The target was an N-acetyltransferase from Bacteroidota.

Target sequence: MTDQYIFTSARLGFRAWRPTDIVPMAAINADAEVMEFFPDTKTLAETEEFIVRMQQQQGDKGYCYYAVDVLSSGLFIGFIGLCYQTYDAPFTPCTDIGWRLHKQVWGMGYATEGAERCLEYGLNDLRLKEIYAIAPKINTRSVQVMNKIGMQKVGEFQHPLLVGDDRLRDCVVYKT

Starting nanobody, numbered sequentially like the target: EVQLVESGGGLVQAGGSLRLSCVASGITAGLGYMAWYRQPPGNERDWVATISRLRTFYADSVKGRFTVSRDNAKNTLYLQMNSLEPEDTATYYCWDVDRQIWGQGTLVTVSS

Co-folded model of the target and the binder:
Amino acid sequence: MTDQYIFTSARLGFRAWRPTDIVPMAAINADAEVMEFFPDTKTLAETEEFIVRMQQQQGDKGYCYYAVDVLSSGLFIGFIGLCYQTYDAPFTPCTDIGWRLHKQVWGMGYATEGAERCLEYGLNDLRLKEIYAIAPKINTRSVQVMNKIGMQKVGEFQHPLLVGDDRLRDCVVYKT
Amino acid sequence: EVQLVESGGGLVQAGGSLRLSCVASGITAGLGYMAWYRQPPGNERDWVATISRLRTFYADSVKGRFTVSRDNAKNTLYLQMNSLEPEDTATYYCWDVDRQIWGQGTLVTVSS
């Protein structure tokens, strides 16, 4: 097997997306519990488009929401990483941090471990000035991760891409 | 690349109906999370309606009068506008929320 990890944490490897990731990522995106705080689950074709966008951003910016494996098993578990955001908000354009992991690996501290490592990589190796995290207020699991990795709440806002969705539109914003 | 083209605008009398279309080209994943906006003359764009695969949402000003729908086989978004009022006069735009792409707009004029 070729070495494909851009960087690692204690248990996780962070890498570029590959065609073989499409099916397992689509399974994650089809899970209603994983996607509870998004407007819809995503189809296979929508997942392919997302992967292409992440590959393009990796080329353009030098970062993306990385594909993540558990190092000991090689198991793909979803993504943790960094994304450039340009929607219309007081803090954009910005680089955010985000994660989405297979439900079967929840509760193992992987999101916290991986997100903390991505902040370190972004600030130190990529020399980013600051990193943001955004989630609907009701996504308490993700907000707990933001707090655990040392980010600070800097505001609340109505997400411009979620107009009309009263459940999701009220978001919190955290930063490093 | 993805493009959105609206059509179906025109002049209609108050109380009338009109159906707008927004055809998406250059997409392979189909229509996702889509919206209609309108821009009254001399004003900013206002949200009208949003449609995902599972849900629809409407601005209060159009609830009960306007219906958003889609035909995925044609990659086309629709806005059925009934009981039109002069205040509905605007250029109507479709918006691909996920891809953040606007259409070019279609003008609707509602005469009194």

All structures and binding outcomes described here were computed, and none was measured in an experiment.

The first trial, T50I in CDR2, was predicted to diminish binding sharply. T50 had only grazed the target's V163, yet with isoleucine no reliable binding pose emerged. That marginal contact did not explain so large an effect, and the starting design remained the current lead.

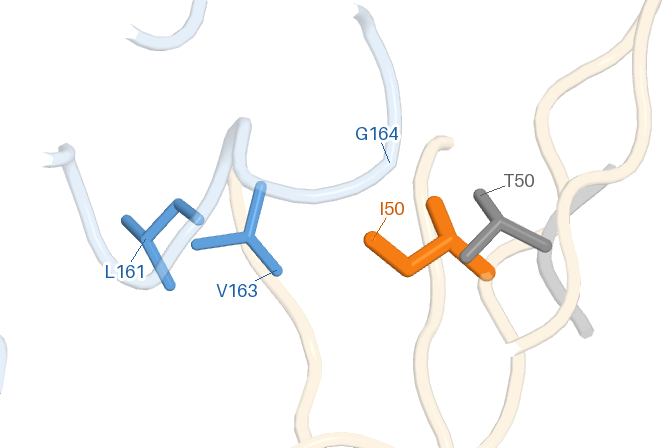
T50I near target L161, V163 and G164, with the old side chain gray, the new one orange and target residues blue. In every panel, a dashed line is a polar contact in that particular model; the discussion ignores those that don't recur across predictions.

With L54V+Q100D, predicted affinity fell. In CDR2, valine brushed target D40 just as leucine had. In CDR3, Q100 had packed against target L161, whereas the shorter, charged aspartate found no stable partner. That loss may have contributed, despite new contacts from binder T50 and W95. Neither substitution was kept.

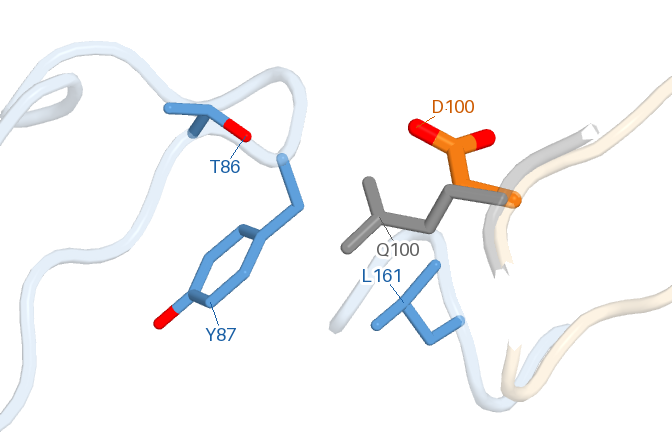
Q100D with target T86, Y87 and L161.

S52V+R99F was expected to reduce affinity severely and was discarded. S52 in CDR2 had hydrogen-bonded to target D40, and R99 in CDR3 had formed a salt bridge with target E49. Neither hydrophobic replacement could supply such interactions, but the variant had no dependable pose and the cost could not be assigned to either one.

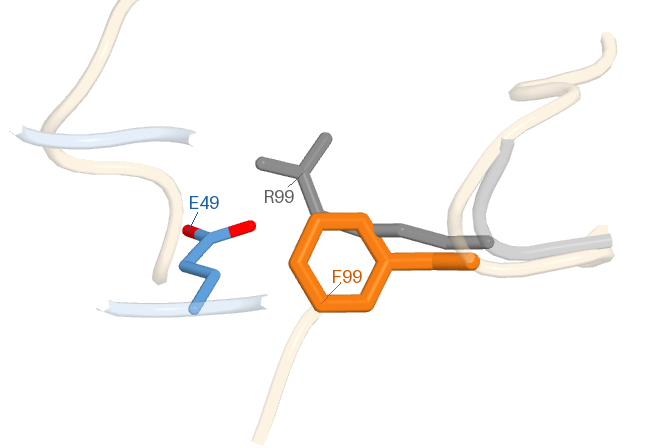
R99F beside target E49, with the variant laid onto the earlier design's pose.

Y33R+V97Y left predicted affinity essentially unchanged. In CDR1, arginine preserved the tyrosine's packing on target P39 and added a hydrogen bond to the backbone of target L161. In CDR3, tyrosine rested on L161 as valine had. The largely conserved packing was consistent with the neutral result, and the pair was not adopted.

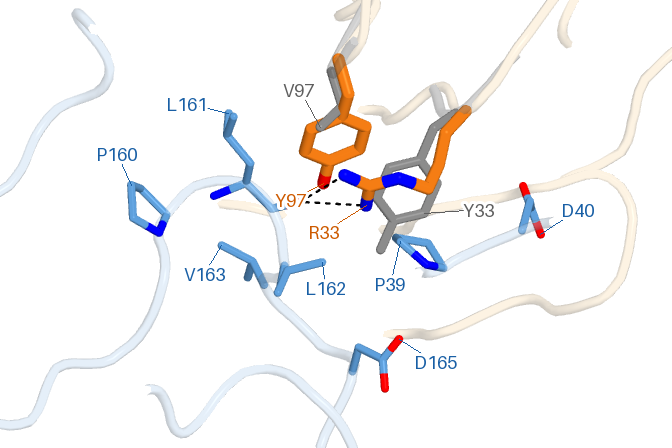
Y33R+V97Y among target residues including P39, P160 and L161.

Predicted affinity fell with G32Q in CDR1. Glutamine packed against target E46, which glycine had scarcely reached. Binder T28, Y37 and W95 also gained contacts, while Q100 lost its packing on target L161. These changes offered no clear explanation, although the loop may have needed glycine's backbone freedom. G32 was retained.

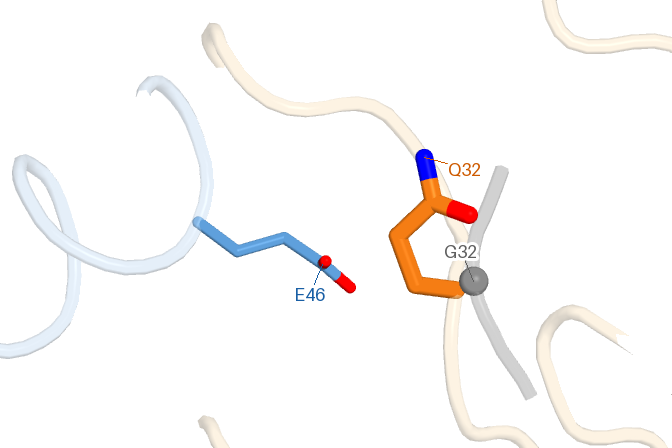
G32Q next to target E46.

F57I in CDR2 was predicted to diminish binding and was also dropped. Both side chains lay against target G164 and D165, so the contacts did not account for the difference. A branched hydrocarbon may simply have fitted this exposed loop less well.

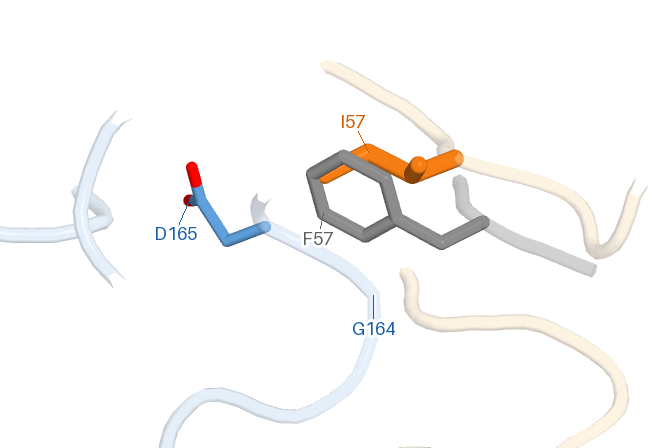
F57I against target G164 and D165.

Y33D+V97F was expected to enhance affinity and became the current lead. Position 33 exchanged packing on target P39 for a salt bridge with target K42 and contact with L161. The larger ring of F97 covered target P160 as well as L161. Elsewhere, binder R53 traded a backbone hydrogen bond to target D40 for a salt bridge, and binder S52 lost its bond to D40. Charge pairing and broader hydrophobic contact were both plausible contributors.

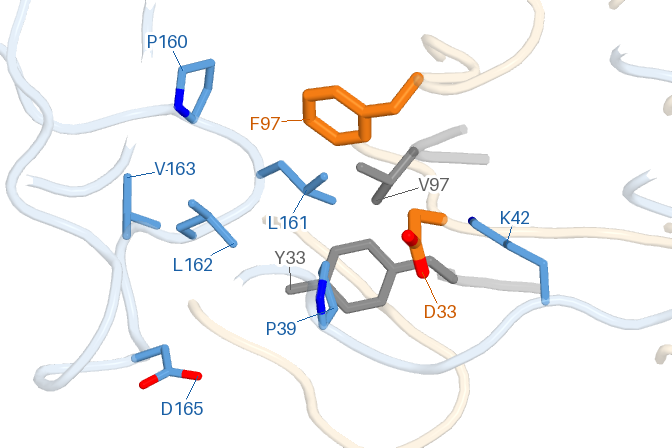
Y33D+V97F with target residues including P39, K42, P160 and L161.

When D33F was tried, predicted affinity fell. Phenylalanine packed on target P39 and L161 but could not maintain the salt bridge to K42, and binder D98 came close to the like-charged target E46. Because F97 was unchanged, the result indicated that aspartate itself mattered, and D33 stayed.

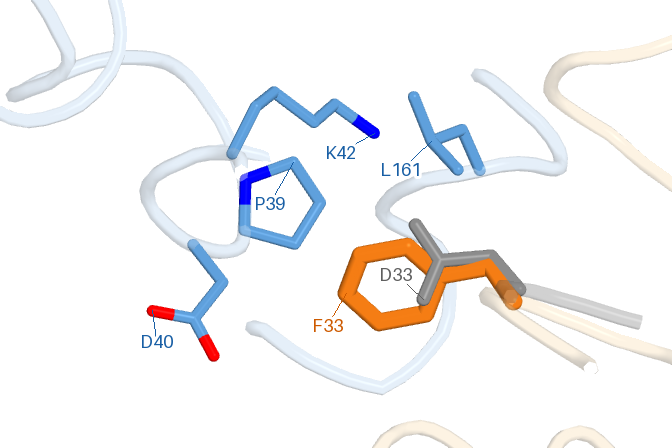
D33F with target P39, D40, K42 and L161.

D33M+L54I was predicted to diminish binding greatly. Methionine gave up the contacts with target K42 and L161 and packed only on P39, while isoleucine lost leucine's faint contact with target D40. Binder F97 also slipped off target P160, and binder D98 again approached target E46. The broken salt bridge was a likely factor, though not isolated here, and the pair was rejected.

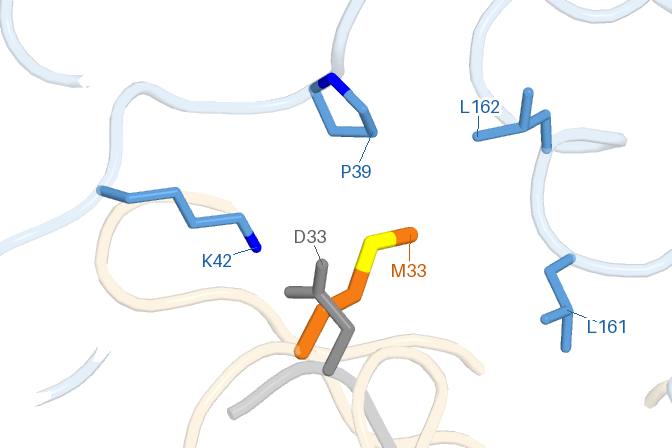
D33M with target P39, K42, L161 and L162.

Predicted affinity rose with L54K, which was carried forward. Leucine had made only glancing contact with target D40, whereas lysine formed a salt bridge with it. No other contact changed, suggesting that this acidic site rewarded a positive charge that leucine, valine and isoleucine could not offer.

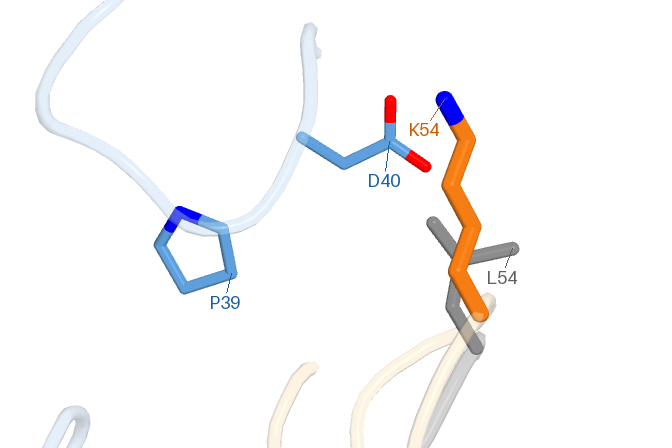
L54K beside target P39 and D40.

A29N in CDR1 was expected to reduce affinity. Alanine had nestled against A45, E46 and E49 of a target helix, with its backbone hydrogen-bonded to E49. Asparagine packed only on A45 and bonded to its backbone, while neighboring binder T28 lost its hydrogen bonds to E49. The larger side chain probably displaced the loop from the helix, and A29 was kept.

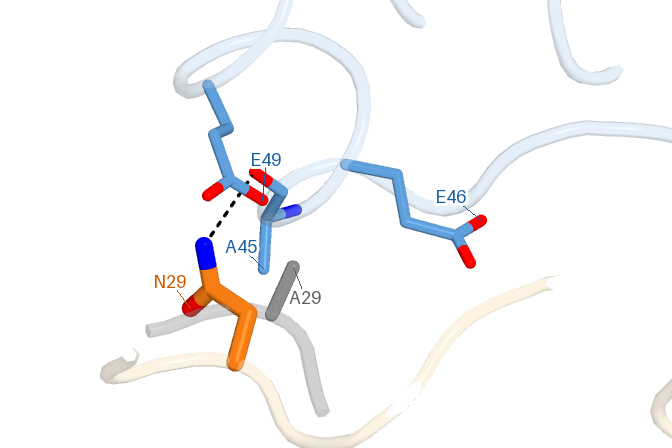
A29N against target A45, E46 and E49.

S52T+F57S was predicted to boost binding, and both substitutions entered the current lead. S52 had by then no persistent contact, whereas threonine, with its extra methyl group, packed on target P39. S57 replaced the ring's packing on target G164 with a hydrogen bond to its backbone. Binder R55 also bonded to that backbone and settled against G164 and D165. The small serine may have let CDR2 approach more closely, but the two effects were not separated.

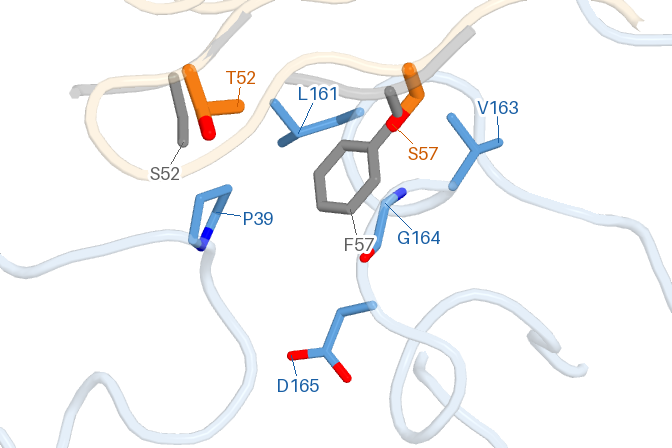
S52T+F57S with target P39, L161, V163, G164 and D165.

With I27M+F97T, predicted affinity fell steeply. Position 27 in CDR1 hardly reached target E49 with either side chain. T97 kept contact with target L161 but no longer covered P160. Binder D33 lost its packing on L161, and binder T50 its hydrogen bond to the P160 backbone, although some contacts formed elsewhere. Removal of the ring was the likelier cause, and neither substitution was retained.

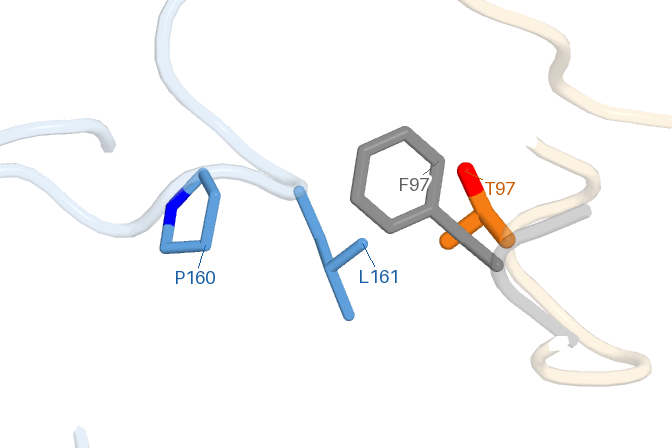
F97T against target P160 and L161.

D33I was expected to reduce affinity substantially and was set aside. Isoleucine packed on target P39 but lost the K42 salt bridge and the L161 contact. Binder T52 also disengaged from P39, and F97 from target P160. As with phenylalanine and methionine, a hydrophobic side chain appeared unable to replace aspartate's charge pairing.

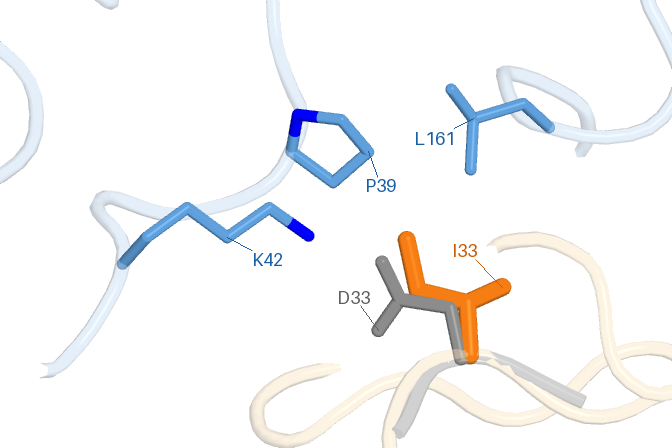
D33I with target P39, K42 and L161.

R55N in CDR2 made no appreciable difference to predicted affinity. Arginine had hydrogen-bonded to the backbone of target G164, packed on G164 and D165, and formed a salt bridge with D165. Asparagine kept only the packing on G164, so the extra interactions apparently added little net benefit. The current lead kept R55.

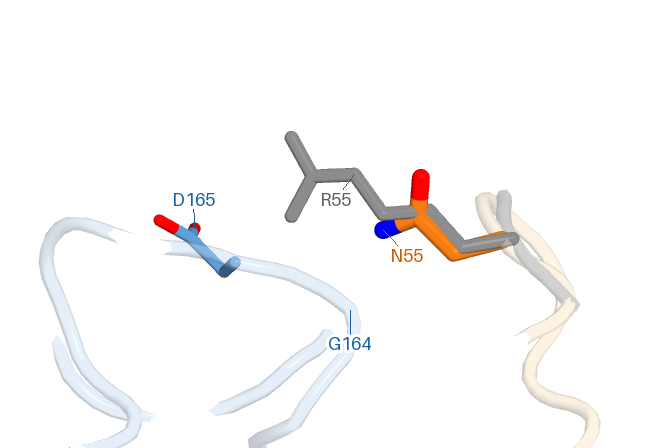
R55N beside target G164 and D165.

The best design carried Y33D, S52T, L54K, F57S and V97F. Its predicted affinity was far higher than that of the starting nanobody, and its interface was modelled with confidence.

Final sequence: EVQLVESGGGLVQAGGSLRLSCVASGITAGLGDMAWYRQPPGNERDWVATITRKRTSYADSVKGRFTVSRDNAKNTLYLQMNSLEPEDTATYYCWDFDRQIWGQGTLVTVSS

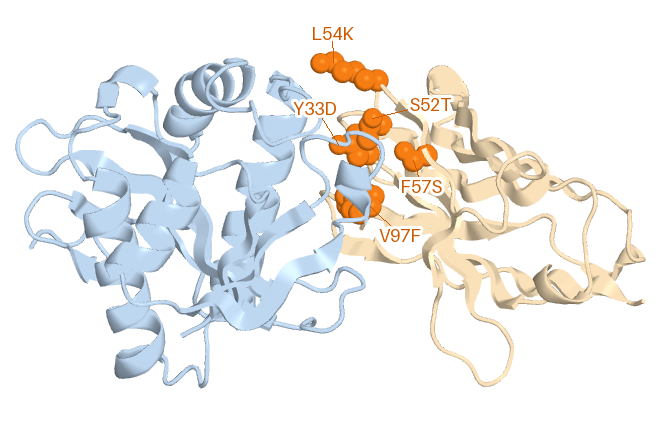
The final complex, with the target pale blue, the binder pale orange and side chains that differ from the start as orange spheres.

Overall, the predictions favored complementary charges on the target's D40–K42 loop, with aspartate at binder position 33 facing K42 and lysine at 54 joining binder R53 at D40. They favored an aromatic ring at 97 over target P160 and L161, and a small residue at 29 that let CDR1 hydrogen-bond to target E49. In CDR2, small hydroxyl-bearing residues were preferred, namely T50 at the target's P160 backbone and, tested together, T52 on P39 and S57 at the G164 backbone. Binder D98 and R99 supplied further salt bridges to target K42 and E49, and Q100 hydrogen-bonded to the target's Y84–T86 segment, although none of these was tested alone. Position 55 tolerated arginine or asparagine. The predictions disfavored hydrophobic replacements for binder D33, isoleucine at 50 or 57, asparagine at 29 and glutamine at 32, as well as paired substitutions that removed F97, R99 or Q100.